The target is an LSM domain-containing protein from Streptosporangiaceae: MADVDVWMYELSSVEGKQQRVTVHLHGGQSLKGAVVQLDRTRNTVVLDEYAHGSASTRHASPVHTILLTAIQAVTIHQEE

The starting antibody Fv, numbered sequentially along each chain: VH: EVQLVQSGAEVKKPGASVKVSCKASGYTFTGYSHYWVRQAPGQGLEWIGEIFALLDDINFNEKFKSRATLTVDTSTSTAYLELSSLRSEDTAVYYCARNSSMDYWGQGTLVTVSS VL: DIQMTQSPSSLSASVGDRVTITCKASQNITFFLAWFQQKPGKAPKGLIRSADYLLSGVPSRFSGSGSGTDFTLTISSLQPEDFATYYCQQSDTTPHTFGQGTKVEIK

Predicted starting complex, target first:
Amino acid sequence: MADVDVWMYELSSVEGKQQRVTVHLHGGQSLKGAVVQLDRTRNTVVLDEYAHGSASTRHASPVHTILLTAIQAVTIHQEE
Amino acid sequence: EVQLVQSGAEVKKPGASVKVSCKASGYTFTGYSHYWVRQAPGQGLEWIGEIFALLDDINFNEKFKSRATLTVDTSTSTAYLELSSLRSEDTAVYYCARNSSMDYWGQGTLVTVSS
Amino acid sequence: DIQMTQSPSSLSASVGDRVTITCKASQNITFFLAWFQQKPGKAPKGLIRSADYLLSGVPSRFSGSGSGTDFTLTISSLQPEDFATYYCQQSDTTPHTFGQGTKVEIK
Repeated sequence: MADVDVWMYELSSVEGKQQRVTVHLHGGQSLKGAVVQLDRTRNTVVLDEYAHGSASTRHASPVHTILLTAIQAVTIHQEE
Repeated sequence: EVQLVQSGAEVKKPGASVKVSCKASGYTFTGYSHYWVRQAPGQGLEWIGEIFALLDDINFNEKFKSRATLTVDTSTSTAYLELSSLRSEDTAVYYCARNSSMDYWGQGTLVTVSS
Repeated sequence: DIQMTQSPSSLSASVGDRVTITCKASQNITFFLAWFQQKPGKAPKGLIRSADYLLSGVPSRFSGSGSGTDFTLTISSLQPEDFATYYCQQSDTTPHTFGQGTKVEIK
């Protein structure tokens, strides 16, 4: 199974849900947020840092588009 | 709450163009792809294409690529579909939807092409 | 283009019945399959993504299964509000094609 397929499978379980993830990138950087889009065409995941903090009107919320090939590890946090 | 509100019905003649808008609210617009789908009367659903504004990335069904233009205005959180060189077979309800899962859809815009 | 073939094209059923609709892809799409419900005059509504994940707010009587080329939507106990047309859609490969639809009618 290619690394991309692994991340597609793992992240599909939380796409569109309130669960937050931490994506650990090669090189040690980490990015946090809710998984808002898992994109098969581009092999990317989009994290929205504030998706479940302030209501829907926070159109300026930081979002991160991450190539699945850049992911070293993912932490899926329990819902609070 | 997540909402996608589309522009009103259009009546066009063959050869004209139409531009349908899809105004989003309730979510971070640039974090999602926006999809366009159409449905001719009494028929099934046909995927037209998608746009992801954050990456300036657009994918089309090749059937529409020569006649369709997808754009966004991030300042108003609005996606647009423009379809040119209209024919009678383009008569359909046009829908926008967000995300690869298409979890939220606009109400649809009827475009009627008749002489 | 990947063709998505639904079976049956229509069916008649009574409230309480178990309903099964199938969707077959012309090539392997792994799990990139979604199900939608559409009532007359309304936009489609998402039911299931990734073959078997119920979307938020969808009743638990709906379930999806399958992988590869053969997929199934099941309604365990049909309710009056479930009489609608159901579509599958693949999102593995562009263009993201839909099945032709399955109309579920009152017997």

All structures and binding effects here are predictions from modelled interfaces, not measurements.

In the first trial, heavy-chain G31A/Y32V/N99D with light-chain F31L lowered predicted binding sharply. Heavy-chain Y32 and N99 had rested on target V36 and Q37, and light-chain F31 on target M8 and Y9. The variant had no reliable pose, so no single swap could be blamed.

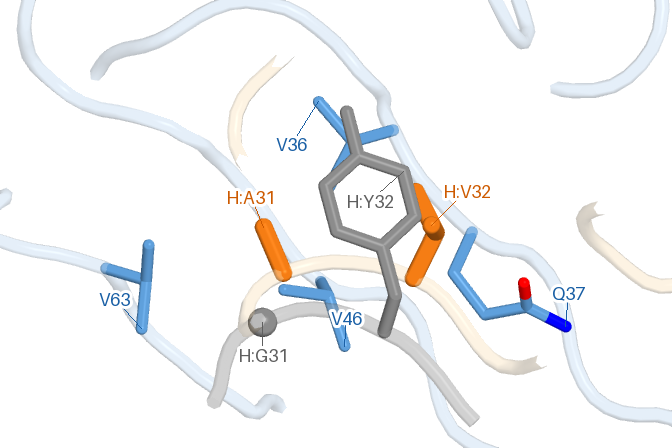
Heavy-chain G31A/Y32V near target V36, Q37, V46 and V63, with old side chains gray, new ones orange and target residues blue. The close-ups each come from a single predicted structure, whose polar contacts are dashed; some don't hold up in repeat predictions, and the text doesn't count them.

It would seem that heavy-chain G31S with light-chain T94R left predicted affinity lower. The original residues had only grazed the target, the glycine near V46 and V63 and the threonine at T41. Polar replacements may have suited these spots poorly, but no dependable pose emerged to show it.

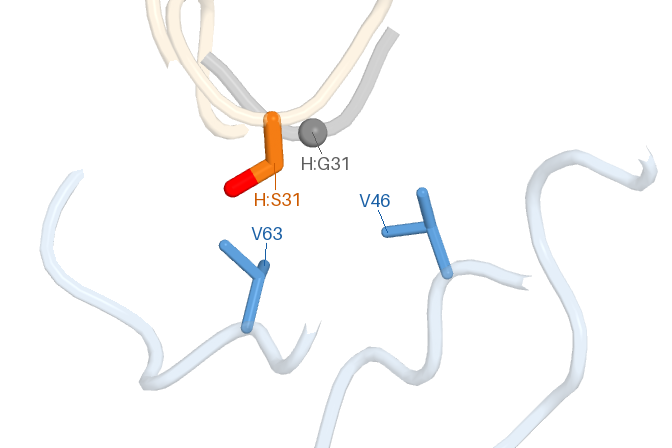
Heavy-chain G31S, laid onto the earlier pose, near target V46 and V63.

Introducing heavy-chain T28R/S33T and light-chain F32Y/Y53I raised predicted affinity. Heavy-chain R28 turned a hydrogen bond with target D48 into a salt bridge and reached target H59 and S61, while T33 preserved the hydrogen bonds to target Q37. Light-chain Y32 still lay against target M8 and R40, and its hydroxyl added a hydrogen bond to target D5. Light-chain I53 settled on target Y9 and S12. Any of these could have helped, and all were carried forward.

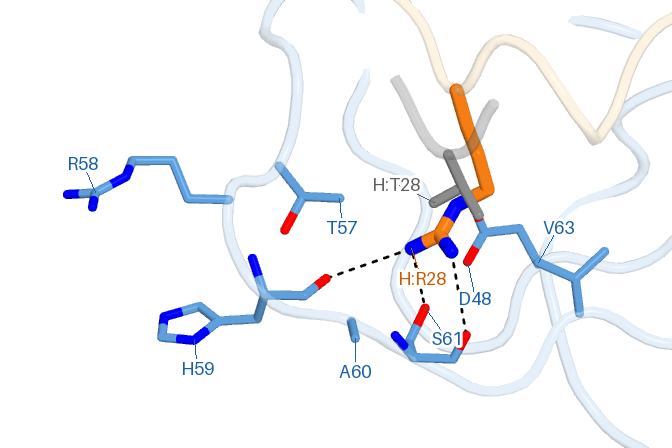
Heavy-chain T28R with target D48, H59, S61 and V63.

Next, heavy-chain D57P/S100R with light-chain Y32L/D92E cut predicted binding steeply, and the complex could not be placed with confidence. Proline could not keep the salt bridge from heavy-chain D57 to target R42, nor leucine the hydrogen bond from light-chain Y32 to target D5. Either loss may have mattered.

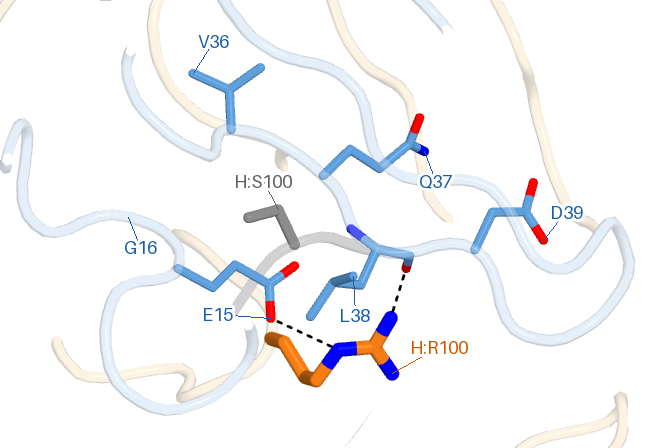
Heavy-chain S100R near target E15, Q37, L38 and D39.

Heavy-chain S100W with light-chain D92E left modelled affinity lower. The tryptophan spread over target M8, L38, D39 and R40, and the glutamate kept the salt bridge to target R40. A hydrogen bond from light-chain H96 to target T41 disappeared, but the contacts gave no clear explanation. Extra contact from a bulky ring did not guarantee a gain.

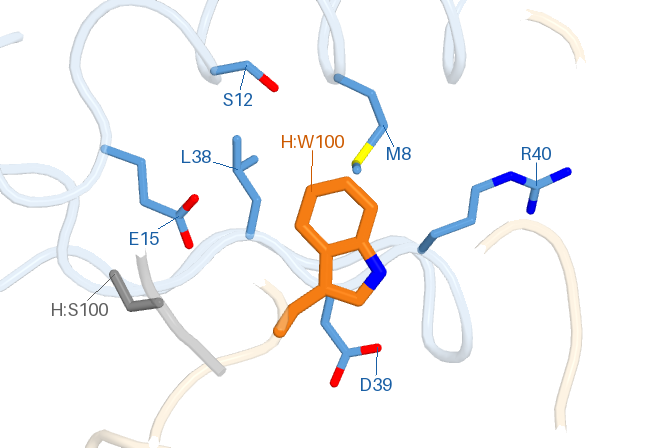
Heavy-chain S100W with target M8, L38, D39 and R40, the old binder laid onto the new pose.

Introducing heavy-chain N99Y and light-chain F31W/Y32L greatly reduced predicted affinity and left the binding mode uncertain. The light-chain pair had covered target D5, M8, Y9 and R40. Enlarging one ring and removing the other may have spoiled that fit, or tyrosine may have been too large beside target Q37.

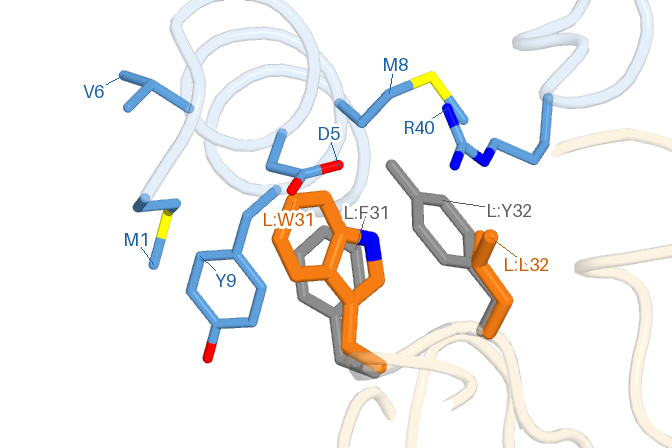
Light-chain F31W/Y32L, laid onto the earlier pose, near target D5, M8, Y9 and R40.

Here light-chain Y32E/D92Q lowered predicted binding by a wide margin. No trustworthy pose resulted, but the chemistry suggested two causes. Glutamate put a negative charge where tyrosine had bonded to the acidic target D5, and glutamine removed the charge that had paired with target R40.

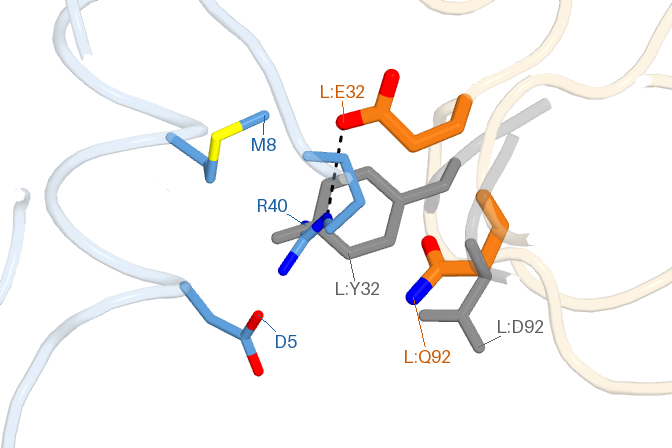
Light-chain Y32E/D92Q near target D5, M8 and R40.

Heavy-chain E50Y with light-chain Y32F/I53V left computed affinity far lower, again without a settled pose. The swaps removed the acid facing target R42, the hydroxyl bonded to target D5 and some of the bulk against target Y9 and S12. Their effects could not be separated.

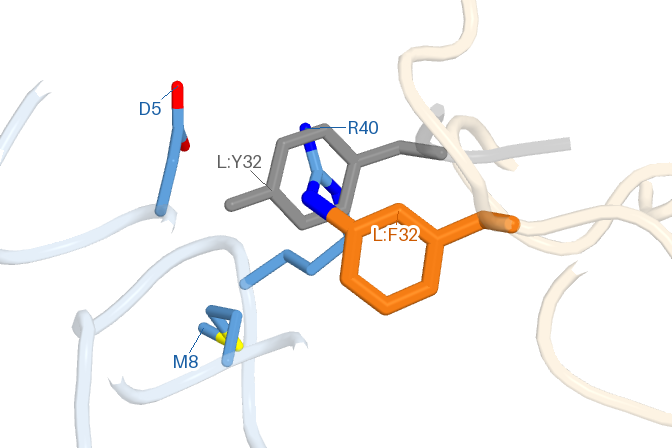
Light-chain Y32F near target D5, M8 and R40.

Introducing heavy-chain Y32L and light-chain T30I/T94L improved predicted affinity. Heavy-chain L32 touched target Q37 as well as V36, and heavy-chain S100 gained a backbone hydrogen bond to that glutamine. Light-chain L94 made fuller contact with target T41, while I30 only brushed target D5 and R40. A closer fit of aliphatic side chains probably helped, and this became the best design so far.

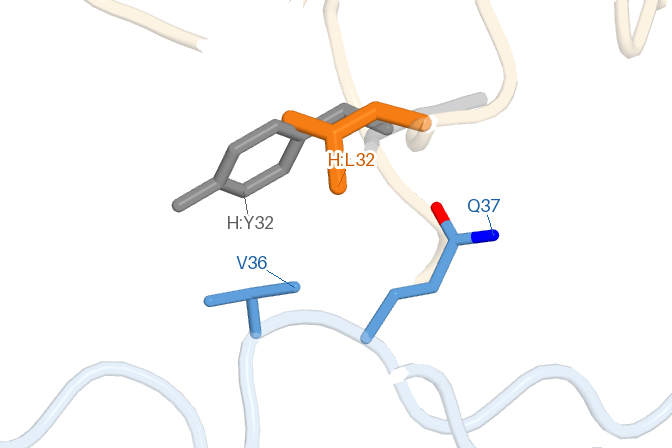
Heavy-chain Y32L with target V36 and Q37.

Here heavy-chain R28Y/E50Y with light-chain S50N kept predicted binding about steady. The binder shifted, with heavy-chain Y28 meeting target D48, A51 and S54, and light-chain N50 touching target Y9 while retaining the bond to S12. Heavy-chain Y50 gave up the salt bridge to target R42, and heavy-chain L32 and T33 lost contacts at target V36 and Q37. Gains and losses apparently cancelled, and the swaps were not kept.

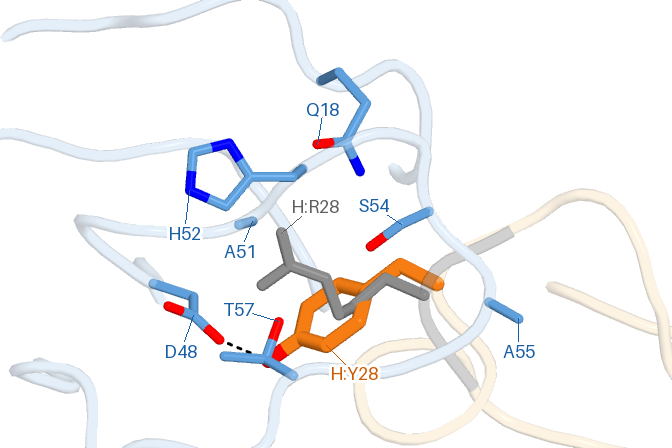
Heavy-chain R28Y with target D48, A51 and S54, the old binder laid onto the new pose.

It would seem that heavy-chain G31L/N99G left predicted affinity higher. Leucine lay against target V36, D48 and V63, which suggested that this valine-rich surface suited a sizeable nonpolar side chain. Glycine gave up most contact with target Q37 but may have made room, as neighbouring heavy-chain S100 now bonded to target E15. Heavy-chain L54 also reached target V46. Both swaps were retained.

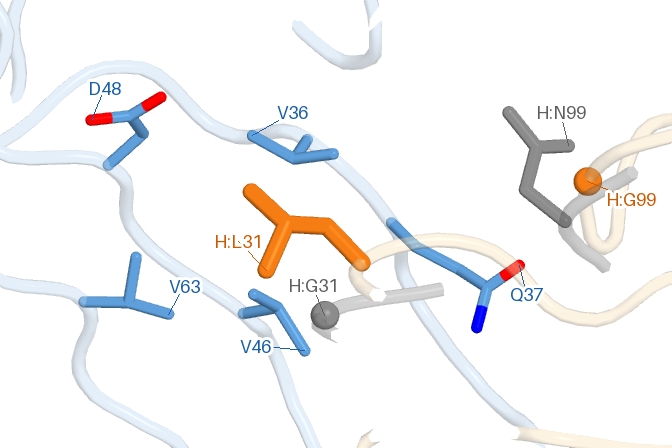
Heavy-chain G31L/N99G with target V36, Q37, V46, D48 and V63.

Introducing heavy-chain E50D/L54D and light-chain Y32F lowered predicted affinity. Heavy-chain D50 still paired with target R42, but D54 traded nonpolar contact with target V46 for a hydrogen bond to target T65. Light-chain F32 stayed on target M8 and R40 but lost D5, and light-chain F31 slipped off target M1 and D5. The missing hydroxyl and the charge replacing a leucine were both plausible costs.

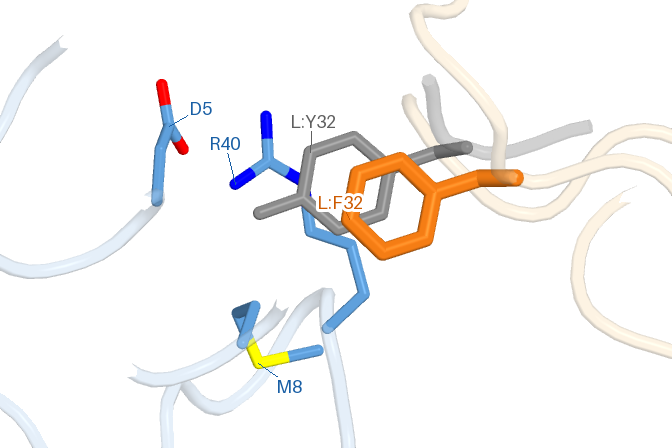
Light-chain Y32F with target D5, M8 and R40.

Heavy-chain I58T with light-chain L55E/H96L raised predicted binding and gave the best design so far. None of the new side chains touched the target consistently. Elsewhere, light-chain I30 and S50 gained contact with target M1 and Y9, while heavy-chain E50 and F52 lost their hold on target R42. The contacts did not explain the gain, which may have been indirect.

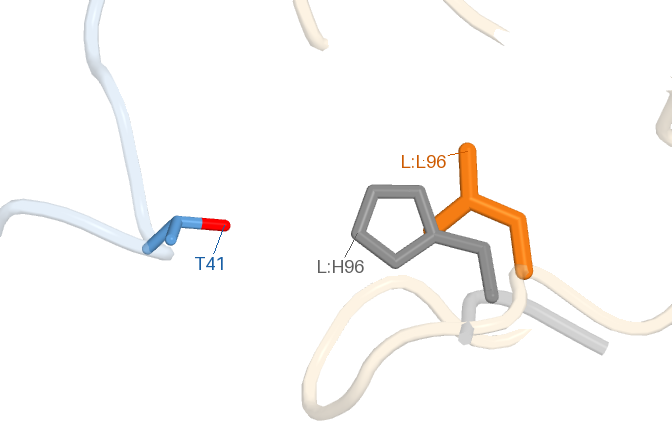
Light-chain H96L near target T41.

Heavy-chain L31D/L55T left modelled affinity much lower. The leucines had lain against the target, L31 on V36, D48 and V63 and L55 on R42, and neither replacement held a stable contact. The binder moved, and heavy-chain R28 lost its bonds to the backbone of target R58 and S61. Aspartate was probably a poor match for two valines and another acid.

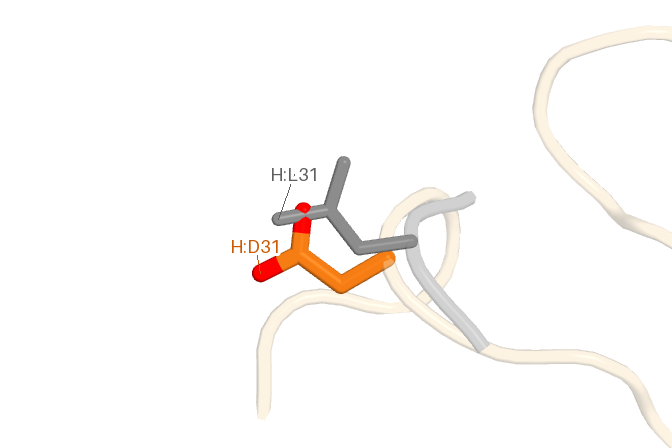
Heavy-chain L31D, the old binder laid onto the new pose, with no target residue close enough to draw.

Introducing heavy-chain L55M and light-chain Y32I reduced predicted affinity markedly. Methionine only skimmed target R42, and heavy-chain D57 also lost packing there. Isoleucine kept contact with target R40 but not D5 or M8, and light-chain I30 and F31 left target M1. Both swaps were nonpolar, so shape and the lost hydrogen bond seemed more important than hydrophobicity alone.

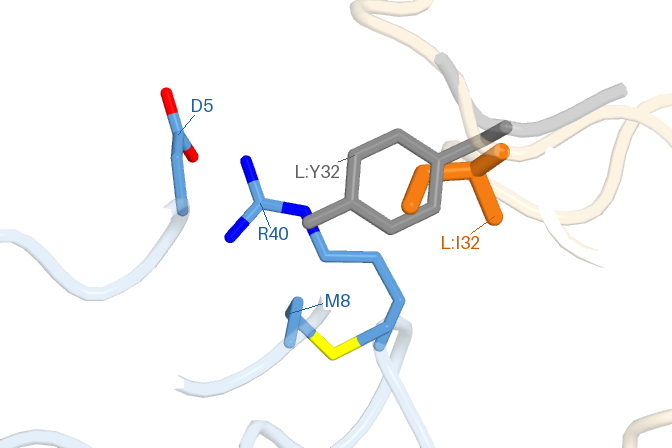
Light-chain Y32I with target D5, M8 and R40.

Here heavy-chain L32Y/F52L/T58I/D103A lowered predicted binding. The restored tyrosine still met target V36, but the other new residues made no lasting contact. Heavy-chain T33 and S100 each lost a hydrogen bond to target Q37, and heavy-chain D57 came close to the like-charged target D39. These indirect changes may have accounted for the drop.

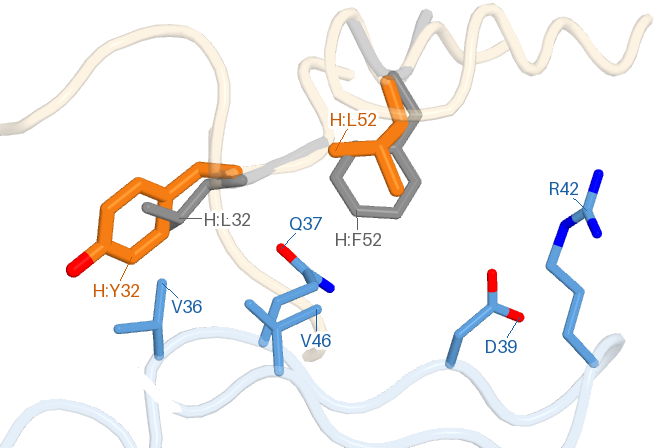
Heavy-chain L32Y/F52L near target V36, Q37, D39, R42 and V46.

Light-chain I30L/Y32F/R49N left computed affinity far lower. The leucine lost target M1, and the phenylalanine again lost target D5. Framework R49 had hydrogen-bonded to the backbone of target S12 and E15, which the shorter asparagine failed to do. Together the swaps appeared to loosen the light-chain grip along the target's helix.

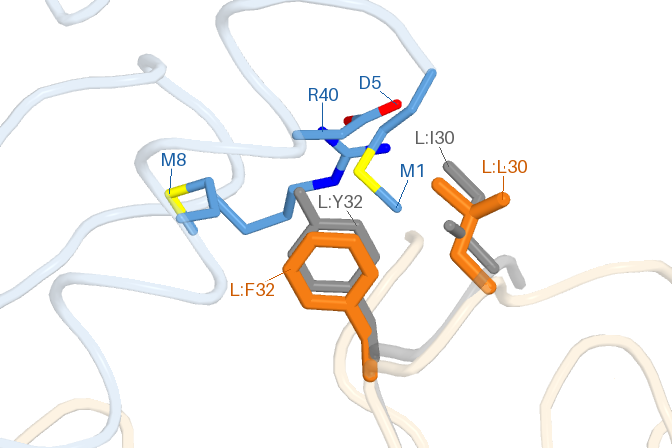
Light-chain I30L/Y32F near target M1, D5, M8 and R40.

The best design overall combined heavy-chain T28R/G31L/Y32L/S33T/I58T/N99G with light-chain T30I/F32Y/Y53I/L55E/T94L/H96L. It had a confidently modelled interface and was predicted to bind far better than the start: VH: EVQLVQSGAEVKKPGASVKVSCKASGYRFTLLTHYWVRQAPGQGLEWIGEIFALLDDTNFNEKFKSRATLTVDTSTSTAYLELSSLRSEDTAVYYCARGSSMDYWGQGTLVTVSS VL: DIQMTQSPSSLSASVGDRVTITCKASQNIIFYLAWFQQKPGKAPKGLIRSADILESGVPSRFSGSGSGTDFTLTISSLQPEDFATYYCQQSDTLPLTFGQGTKVEIK

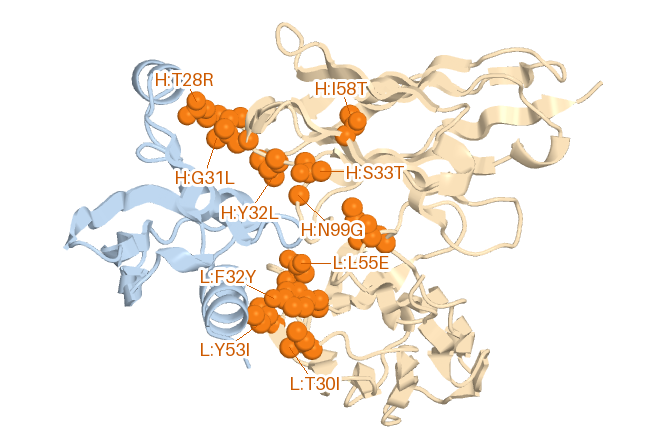
The final complex, with the target pale blue, the binder pale orange and side chains that differ from the start as orange spheres.

On the target's strands, the predictions favored heavy-chain leucines at 31, 32 and 54 over target V36, V46 and V63, with heavy-chain T33 and a small S100 hydrogen-bonding to target Q37 and L38. They also favored opposite charges around this patch: heavy-chain R28 at target D48, heavy-chain D57 at target R42 and light-chain D92 at target R40. Heavy-chain L55 added nonpolar cover for target R42, while the salt bridge from heavy-chain E50 appeared dispensable.

Along the target's helix, they favored light-chain F31 and I53 against target M8, Y9 and S12, and the long light-chain R49 reaching the backbone of target S12 and E15. The most consistent preference was for light-chain Y32, with its ring on target M8 and R40 and its hydroxyl on target D5. Every trial that replaced it fared worse.

The predictions disfavored acids at heavy-chain 31 and 54, bulky residues at heavy-chain 99 and 100, and loss of the hydrogen bonds to target Q37. Every trial combined several swaps, so each of these preferences remains an inference.